Redesigning a minibinder against a peptidyl-Lys metalloendopeptidase

The binder covers a cleft in the peptidyl-Lys metalloendopeptidase of Pleurotus ostreatus, a surface made of an exposed strand edge, loops bearing aromatic and acidic residues, and neighbouring helices. The binder itself is a mostly helical protein of 94 residues. All structures and binding outcomes here are computational estimates, and none has been measured.

Target sequence: ATFVGCSATRQTQLNAAASQAQTYAANALSYLNSHTSSTTRYTTWFGTFVTSRYNTVLSHFSSISSNTFSSYTFDCTCSDSGTYAFVNPSNFGYVTLCGAFWNAPVAGTDSRGGTLIHESSHFTRNGGTDDHVYGQAGAQSLARSNPAQAIDNADSHEYFAENNPALA

Starting binder sequence: VVLASREELLEWARARGLDVSKSNASIVRKVQSQLAVLASADTPEQRELAAVAREEFRRLWESPQGRVLARALREQGIDSPEAFFRSLEERRGI

The two are predicted to dock like this:
């Protein structure tokens, strides 16, 4: 990876987070390829299973899984304690980490690995998702009320990949 | 419709320093979504989402990244997630 303003400790944490994100992406893609009809995991985060929307989510994770997270540029110059990270969707592979990121676990829920999945989904080449809602409760509510937006929501991709608590 | 109640709960949160602006996007927006879900808990399906929202808020309250939020609420006399949920229920007249 390329680092901008990152301490040695943060570089180590980012290398671990990148490895976790790679695993999350691969496992999410593998799950989607092996579950081509409605599942609780899918509908919880993306809503009613419809072939066209499933294919959109599959295309997102196919693209994200093709990324090499360890080749990203990580910028450590943001200190906002209320934000995990952000990207410019047109600047592929460049992720700025903020204060909340360093206090998050590497895996689990709202994790460092999951944050990299969230941010990678924003990149235009990976699907160009937006931030319609944040949080697990909001994402599940969105999945029920507006599946078209749920498949375009970055946090929905993060929570699907993290799968915590695990769903079948 | 619960929209007026939801707006009142969001304004209640804003008055207590839970900024709804985009400048504090990730953590504050998660809490804003939790409040909206909690304000709409009238059907069994909505109550299921409310349970998710409560657990999500507890997790944030206990987490290192939620420390600033938890401190701000404690300064206003809300000492736990349960006290926070009770405050919301009292404002709704429950």

Each candidate is made from the best design so far and compared with it, beginning with the starting binder.

1. Is binding preserved in the K22R/A25N/R29Q/A39R variant? Prediction: No, it is greatly reduced. Beforehand, binder R29 rests against target Y134, binder A25 grazes target T83 and Y134, and positions 22 and 39 have no lasting partner. The candidate cannot be placed reliably on the target, so its contacts cannot tell us which substitution is responsible.

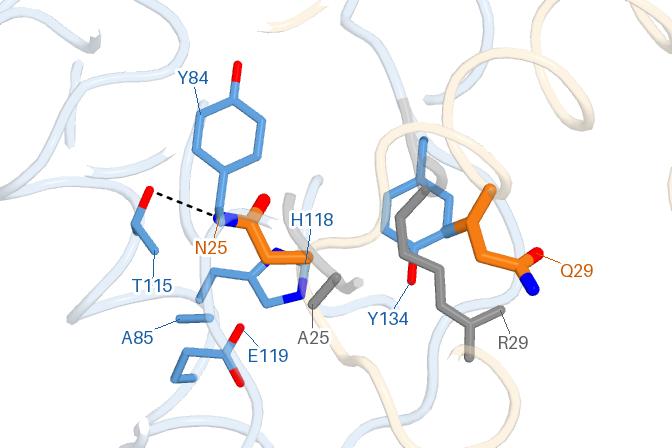
A25N and R29Q, with the old binder laid onto the new pose, showing old side chains in gray, new ones in orange, and target residues including Y84, H118 and Y134 in blue. Throughout, dashed lines are the polar contacts of just the one model drawn; the discussion ignores those that don't recur across predictions.

2. After I27V/R29Q, how well does this binder bind? Prediction: Probably less well than before. Binder I27 lies against target G82 and shares a backbone hydrogen bond with it, whereas the smaller valine hardly reaches it. Binder Q29 still meets target Y134. Binder S23 and S26 pick up bonds to target G82, but binder K30 loses its links to target D155 and Y159, which may outweigh those gains.

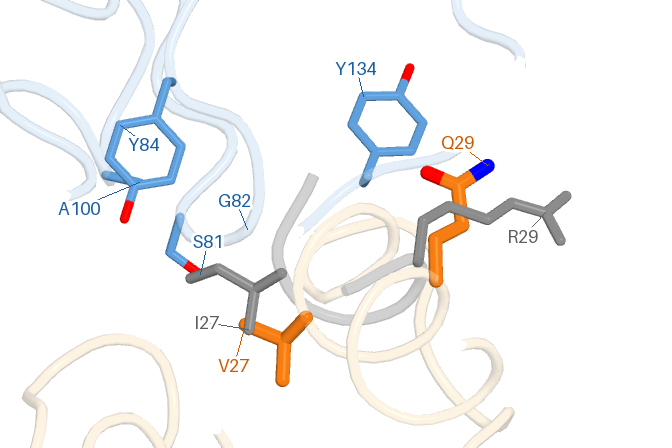
I27V and R29Q with target G82, Y84 and Y134.

3. Before K22R/A25N/V52I/S87A goes on an order sheet, does it hurt binding? Prediction: No, it helps, and this becomes the best design so far. Where alanine only brushed the surface, binder N25 forms backbone hydrogen bonds with target Y84 and A85 and nestles against target Y84 and H118. Binder I52 touches target A137 but gives up valine's contacts with target Q136 and Q140, while binder positions 22 and 87 stay unengaged. Pairing with the strand edge is a plausible source of the gain, though no substitution is isolated.

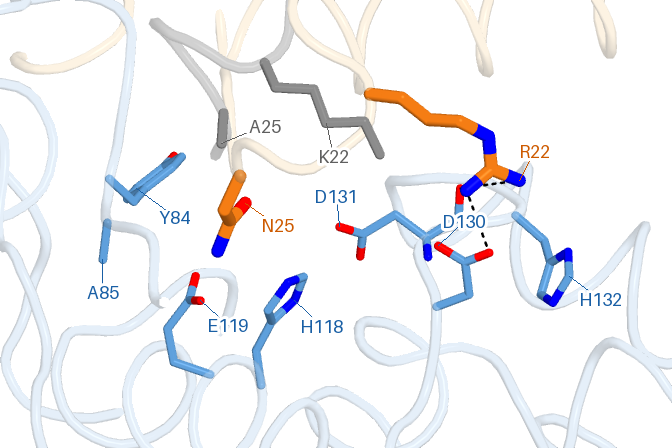
A25N and K22R with target Y84, A85, H118 and D131, the old binder overlaid on the new pose.

4. Consider N25Y/I27M/K30M/L49Y. Does it raise, lower or preserve binding? Prediction: It lowers it sharply, leaving no dependable bound arrangement. All the replaced residues sit at the interface: binder N25 and I27 by the strand edge, K30 in salt bridges with target D110 and D155, and L49 against target Q140, S141 and R144. Methionine cannot form those salt bridges and the tyrosines add bulk, so several causes are possible.

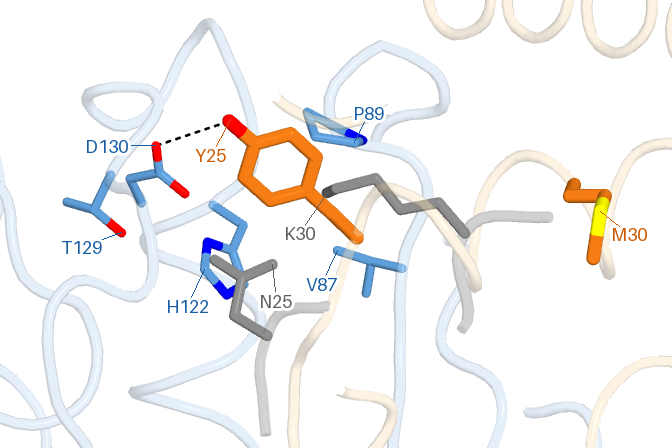
N25Y and K30M with target V87, P89 and H122, the old binder overlaid on the new pose.

5. Is binding preserved with L18E/N25R/K30M/E56M? Prediction: No, it falls steeply, and no convincing complex emerges. Binder L18 is peripheral, but the other substitutions alter the strand-pairing N25, remove the charge of K30, and replace E56, which hydrogen-bonds to the backbone of target Q136 and A137. Any relief from removing a negative charge near target D110 appears insufficient to compensate.

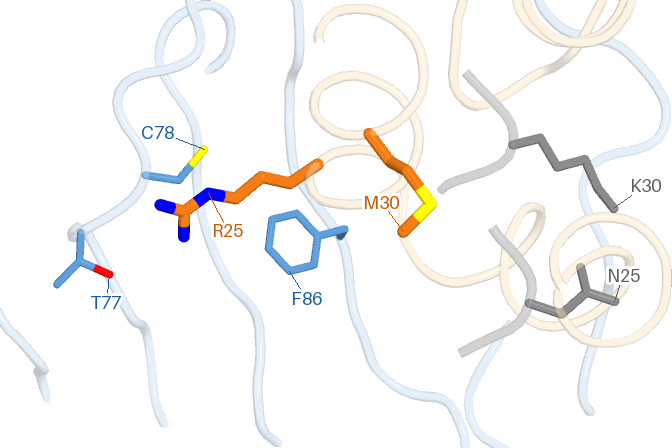
N25R and K30M with target T77, C78 and F86, the old binder overlaid on the new pose.

6. How well does the binder bind after L18R/S26E? Prediction: About as well as before, and neither substitution is kept. Both positions begin with only glancing contacts. Binder R18 now forms a salt bridge with target D75, and binder E26 bonds to the backbone of target G82, Y84 and A85. However, the binder shifts, its N25 lets go of target Y84, and the new glutamate approaches the like-charged target E119. Gains and losses seem to cancel.

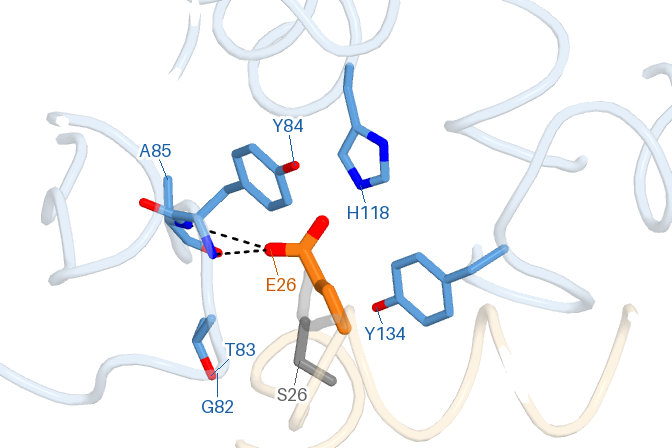
S26E with target G82, Y84, A85 and Y134.

7. If you were ordering N25A/I52V, should you expect it to hurt binding? Prediction: Yes, binding probably suffers. Binder A25 touches target G82 instead of pairing with target Y84 and A85, and binder I27 and K30 also lose contact with that tyrosine. Valine at binder position 52 still meets target A137, which makes position 25 the likelier cause.

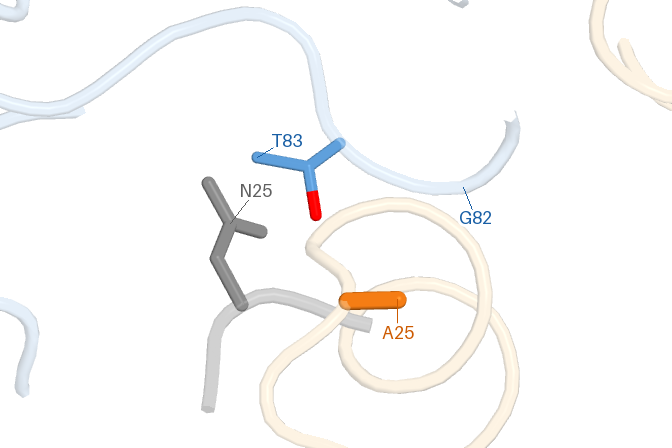
N25A with target G82 and T83, the old binder overlaid on the new pose.

8. Does R22Y/Q65H raise, lower or preserve binding? Prediction: It lowers it greatly, and the binder's placement becomes uncertain. Binder R22 has no regular partner, whereas binder Q65 hydrogen-bonds to target Y84 and also lies against target A100 and N103. A shorter, stiffer histidine may fail to reproduce that fit, although the new tyrosine could also contribute.

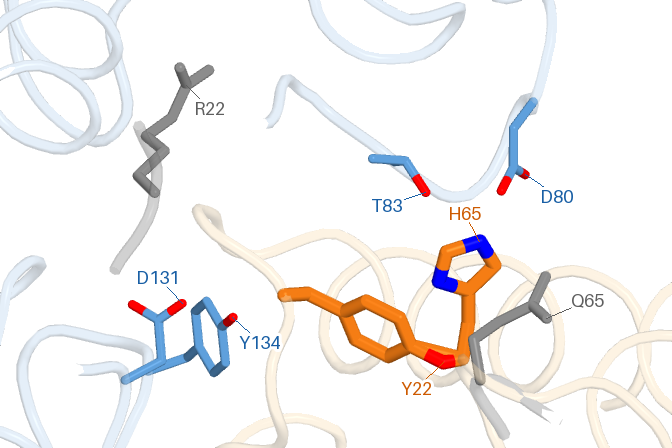
Q65H and R22Y with target D80, T83, D131 and Y134, the old binder overlaid on the new pose.

9. Is binding preserved in the L49Y/I52V variant? Prediction: No, it is much weaker, with no trustworthy pose to inspect. Binder L49 normally fits against target Q140, S141 and R144, beside the contact between binder I52 and target A137. A tyrosine ring may be too large for this meeting of helices. Valine was compatible with a defined complex in candidate 7, so suspicion falls mainly on L49Y.

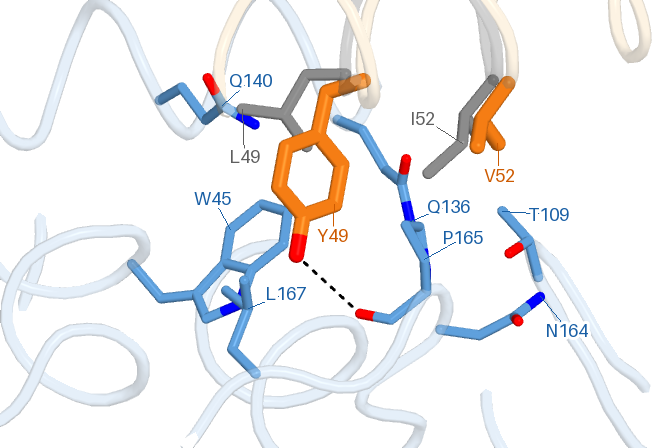
L49Y and I52V with target T109, Q136 and Q140, the old binder overlaid on the new pose.

10. After D19K/R22F/R29Q/I52V, how well does it bind? Prediction: Far less well than before. Binder position 19 loses a backbone hydrogen bond to target D80, and binder N25 loses one to target A85. Yet a charge repulsion with target D80 disappears, binder F22 gains contact with target F86 and V87, and binder Q29 and V52 keep their partners. These mixed changes do not explain so large a drop.

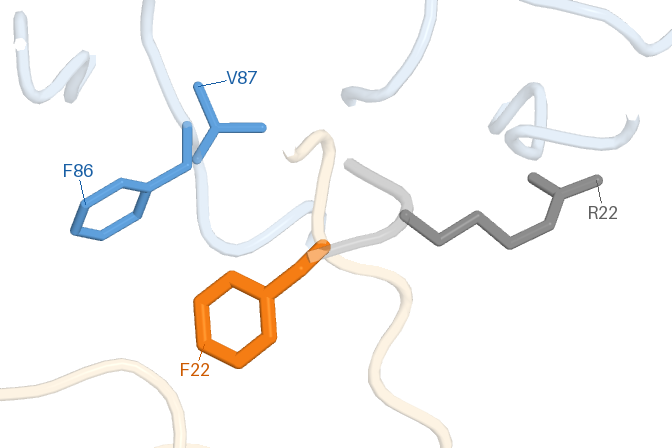
R22F with target F86 and V87, the old binder overlaid on the new pose.

11. Before S23G/N24Q is ordered, does it hurt binding? Prediction: No, it helps slightly, and both substitutions join the best design so far. Binder G23, like the serine, only skims the target, and binder Q24 retains the backbone hydrogen bond to target Y134. Glycine's flexibility might let the short strand settle more easily, but the contacts offer no clear explanation.

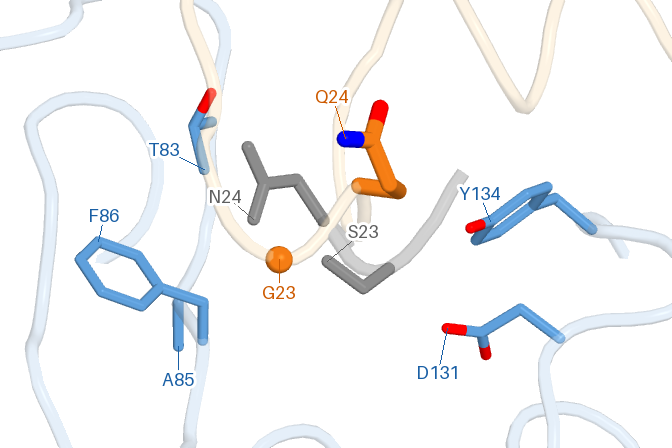
N24Q and S23G with target F86, D131 and Y134.

12. Consider R22D/I27T/K30G/V68Q. Does binding rise, fall or hold? Prediction: It falls a long way, and no reliable complex is found. Binder R22 and V68 have little contact to lose. Threonine, however, puts a smaller, polar group where binder I27 meets target G82 and Y84, and glycine removes the lysine that reaches target D110, D155 and Y159. As in candidate 4, leaving those acids without a positive partner may be part of the cost.

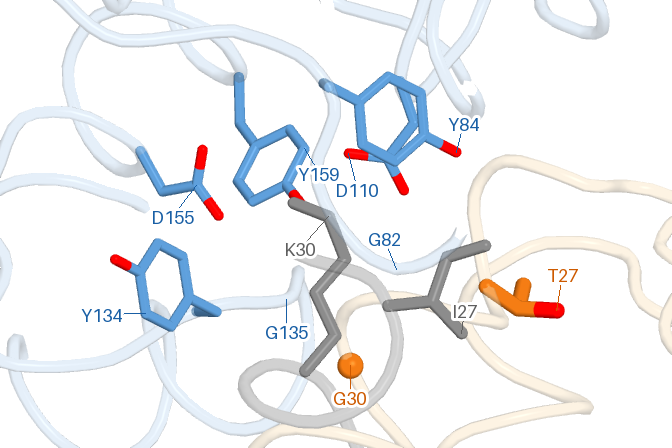
K30G and I27T with target G82, Y84, D110 and D155.

13. Is binding preserved when I27V/R29Q is applied to the present design? Prediction: Yes, essentially, though the pair is not adopted. Binder V27 keeps the backbone bond to target G82 and the contact with target Y84, and binder Q29 takes over from arginine against target Y134. The same pair probably hurt in candidate 2, so the changes made since may hold this region more securely.

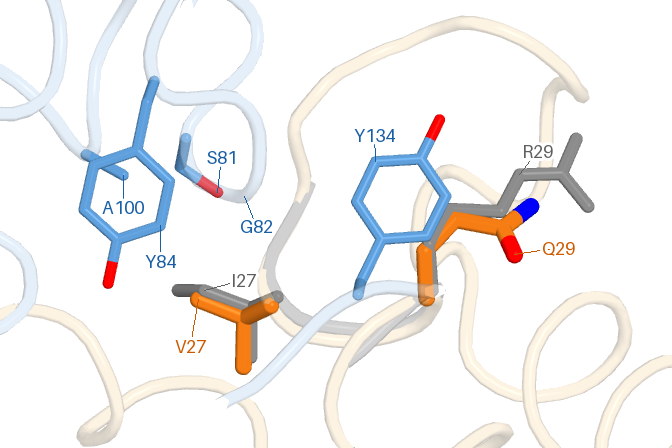
I27V and R29Q with target G82, Y84, A100 and Y134.

14. How well does it bind after V20S/I52V? Prediction: About as well as before, so the best design so far stands. Binder position 20 remains at the fringe near target D80, and either side chain at binder position 52 reaches target A137. This tolerance of valine supports the inference that N25A and L49Y drove the declines in candidates 7 and 9.

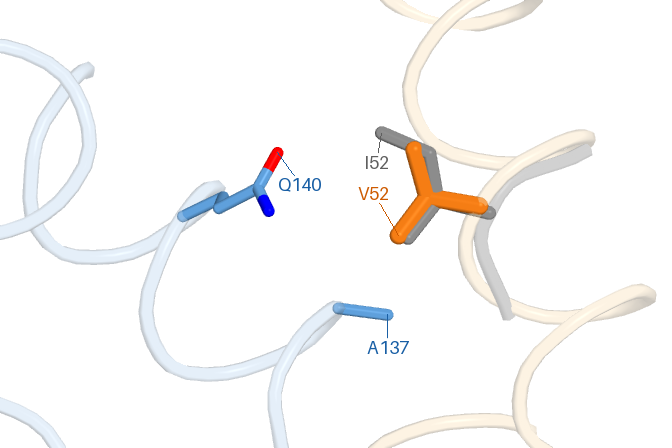
I52V with target A137 and Q140.

15. Suppose G23T/S33G is up for ordering: does it hurt binding? Prediction: No, it is essentially neutral, and it is not carried forward. Binder T23 loses glycine's faint contacts, and binder G33 gives up serine's hydrogen bond to the backbone of target Y134. The binder strand also trades bonds to target Y84 and Y134 for bonds to target G82 and T83. As in candidate 6, an alternative backbone pairing seems to compensate.

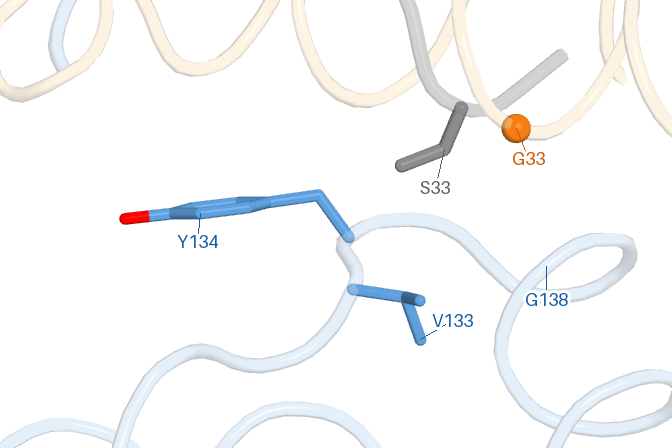
S33G with target V133, Y134 and G138.

16. Does I27Q/I52Y raise, lower or preserve binding? Prediction: It lowers it severely, and the binder finds no well-defined position. Binder I27 lies against target G82 and Y84, and binder I52 against target A137. Both sites can accept valine, which suggests a preference for compact nonpolar groups. Polar glutamine, bulky tyrosine or both could spoil the fit.

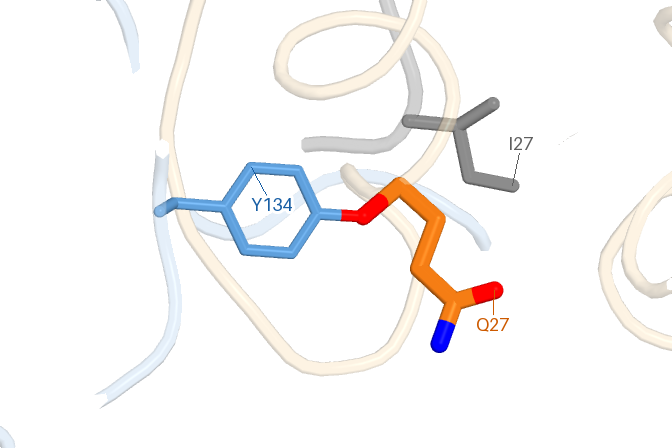
I27Q with target Y134, the old binder overlaid on the new pose.

17. Is binding preserved in the N25K/K30Q variant? Prediction: Preserved and improved, and both substitutions are kept. Like the asparagine, binder K25 pairs with the target strand, but its longer side chain also forms salt bridges with target D110, D155 and E158. Binder Q30 gives up lysine's salt bridges while hydrogen-bonding to target D110 and staying against target Y134. The positive charge in effect moves to a position that seems to reach the acidic pocket better. Arginine at 25 did not rescue candidate 5, so side-chain shape or the accompanying substitutions probably matter too.

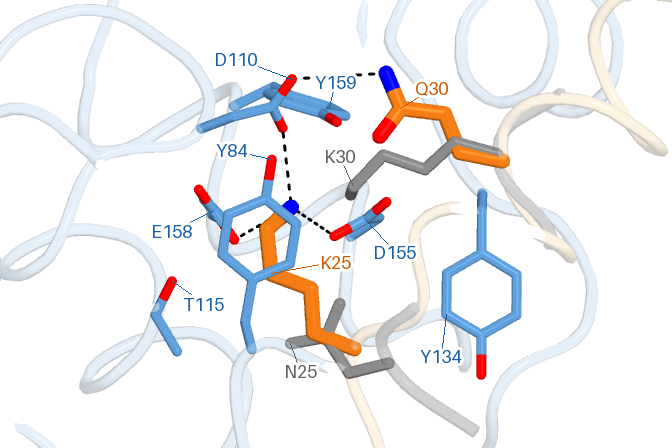
N25K and K30Q with target Y84, D110, D155 and E158.

Candidate 17 is the best design overall and is predicted to bind far better than the starting binder. Relative to the start, it carries K22R/S23G/N24Q/A25K/K30Q/V52I/S87A.

Final binder sequence: VVLASREELLEWARARGLDVSRGQKSIVRQVQSQLAVLASADTPEQRELAAIAREEFRRLWESPQGRVLARALREQGIDSPEAFFRALEERRGI

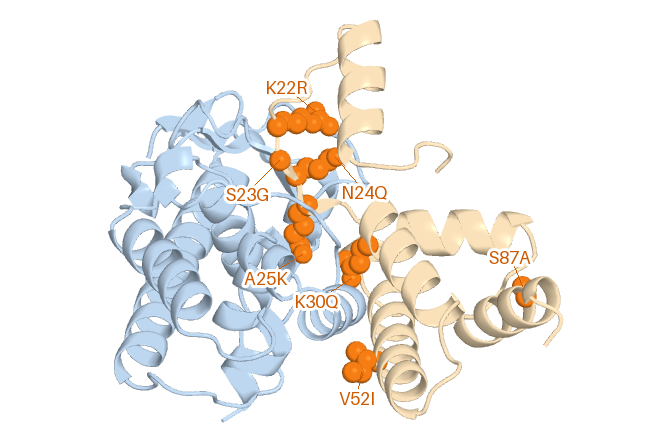
The whole final complex, with the target in pale blue, the binder in pale orange, and side chains that differ from the start as orange spheres.

What does this target want from a binder? The predictions favor a short strand that pairs with the backbone of target Y84, A85 and V87 and delivers a lysine to target D110, D155 and E158. That lysine does best at binder position 25, with glutamine at 30, although the two were only tested together. Glycine at 23 with glutamine at 24 adds a slight predicted benefit.

Around this centre, the predictions favor compact nonpolar binder residues: isoleucine at 27, where valine is tolerated in some settings, leucine at 49, and isoleucine or valine at 52. The favored designs also retain binder E56 against the backbone of target Q136 and A137, binder Q65 against target Y84, and binder E45 and E48 beside target R144. Binder positions 20 and 33 appear more forgiving.

The predictions disfavor combinations that leave the acidic pocket without a lysine, put a polar residue at binder position 27 or tyrosine at 49 or 52, or replace binder E56 or Q65. Each of those warnings comes from substitutions made in groups, so the blame on any single one remains an inference.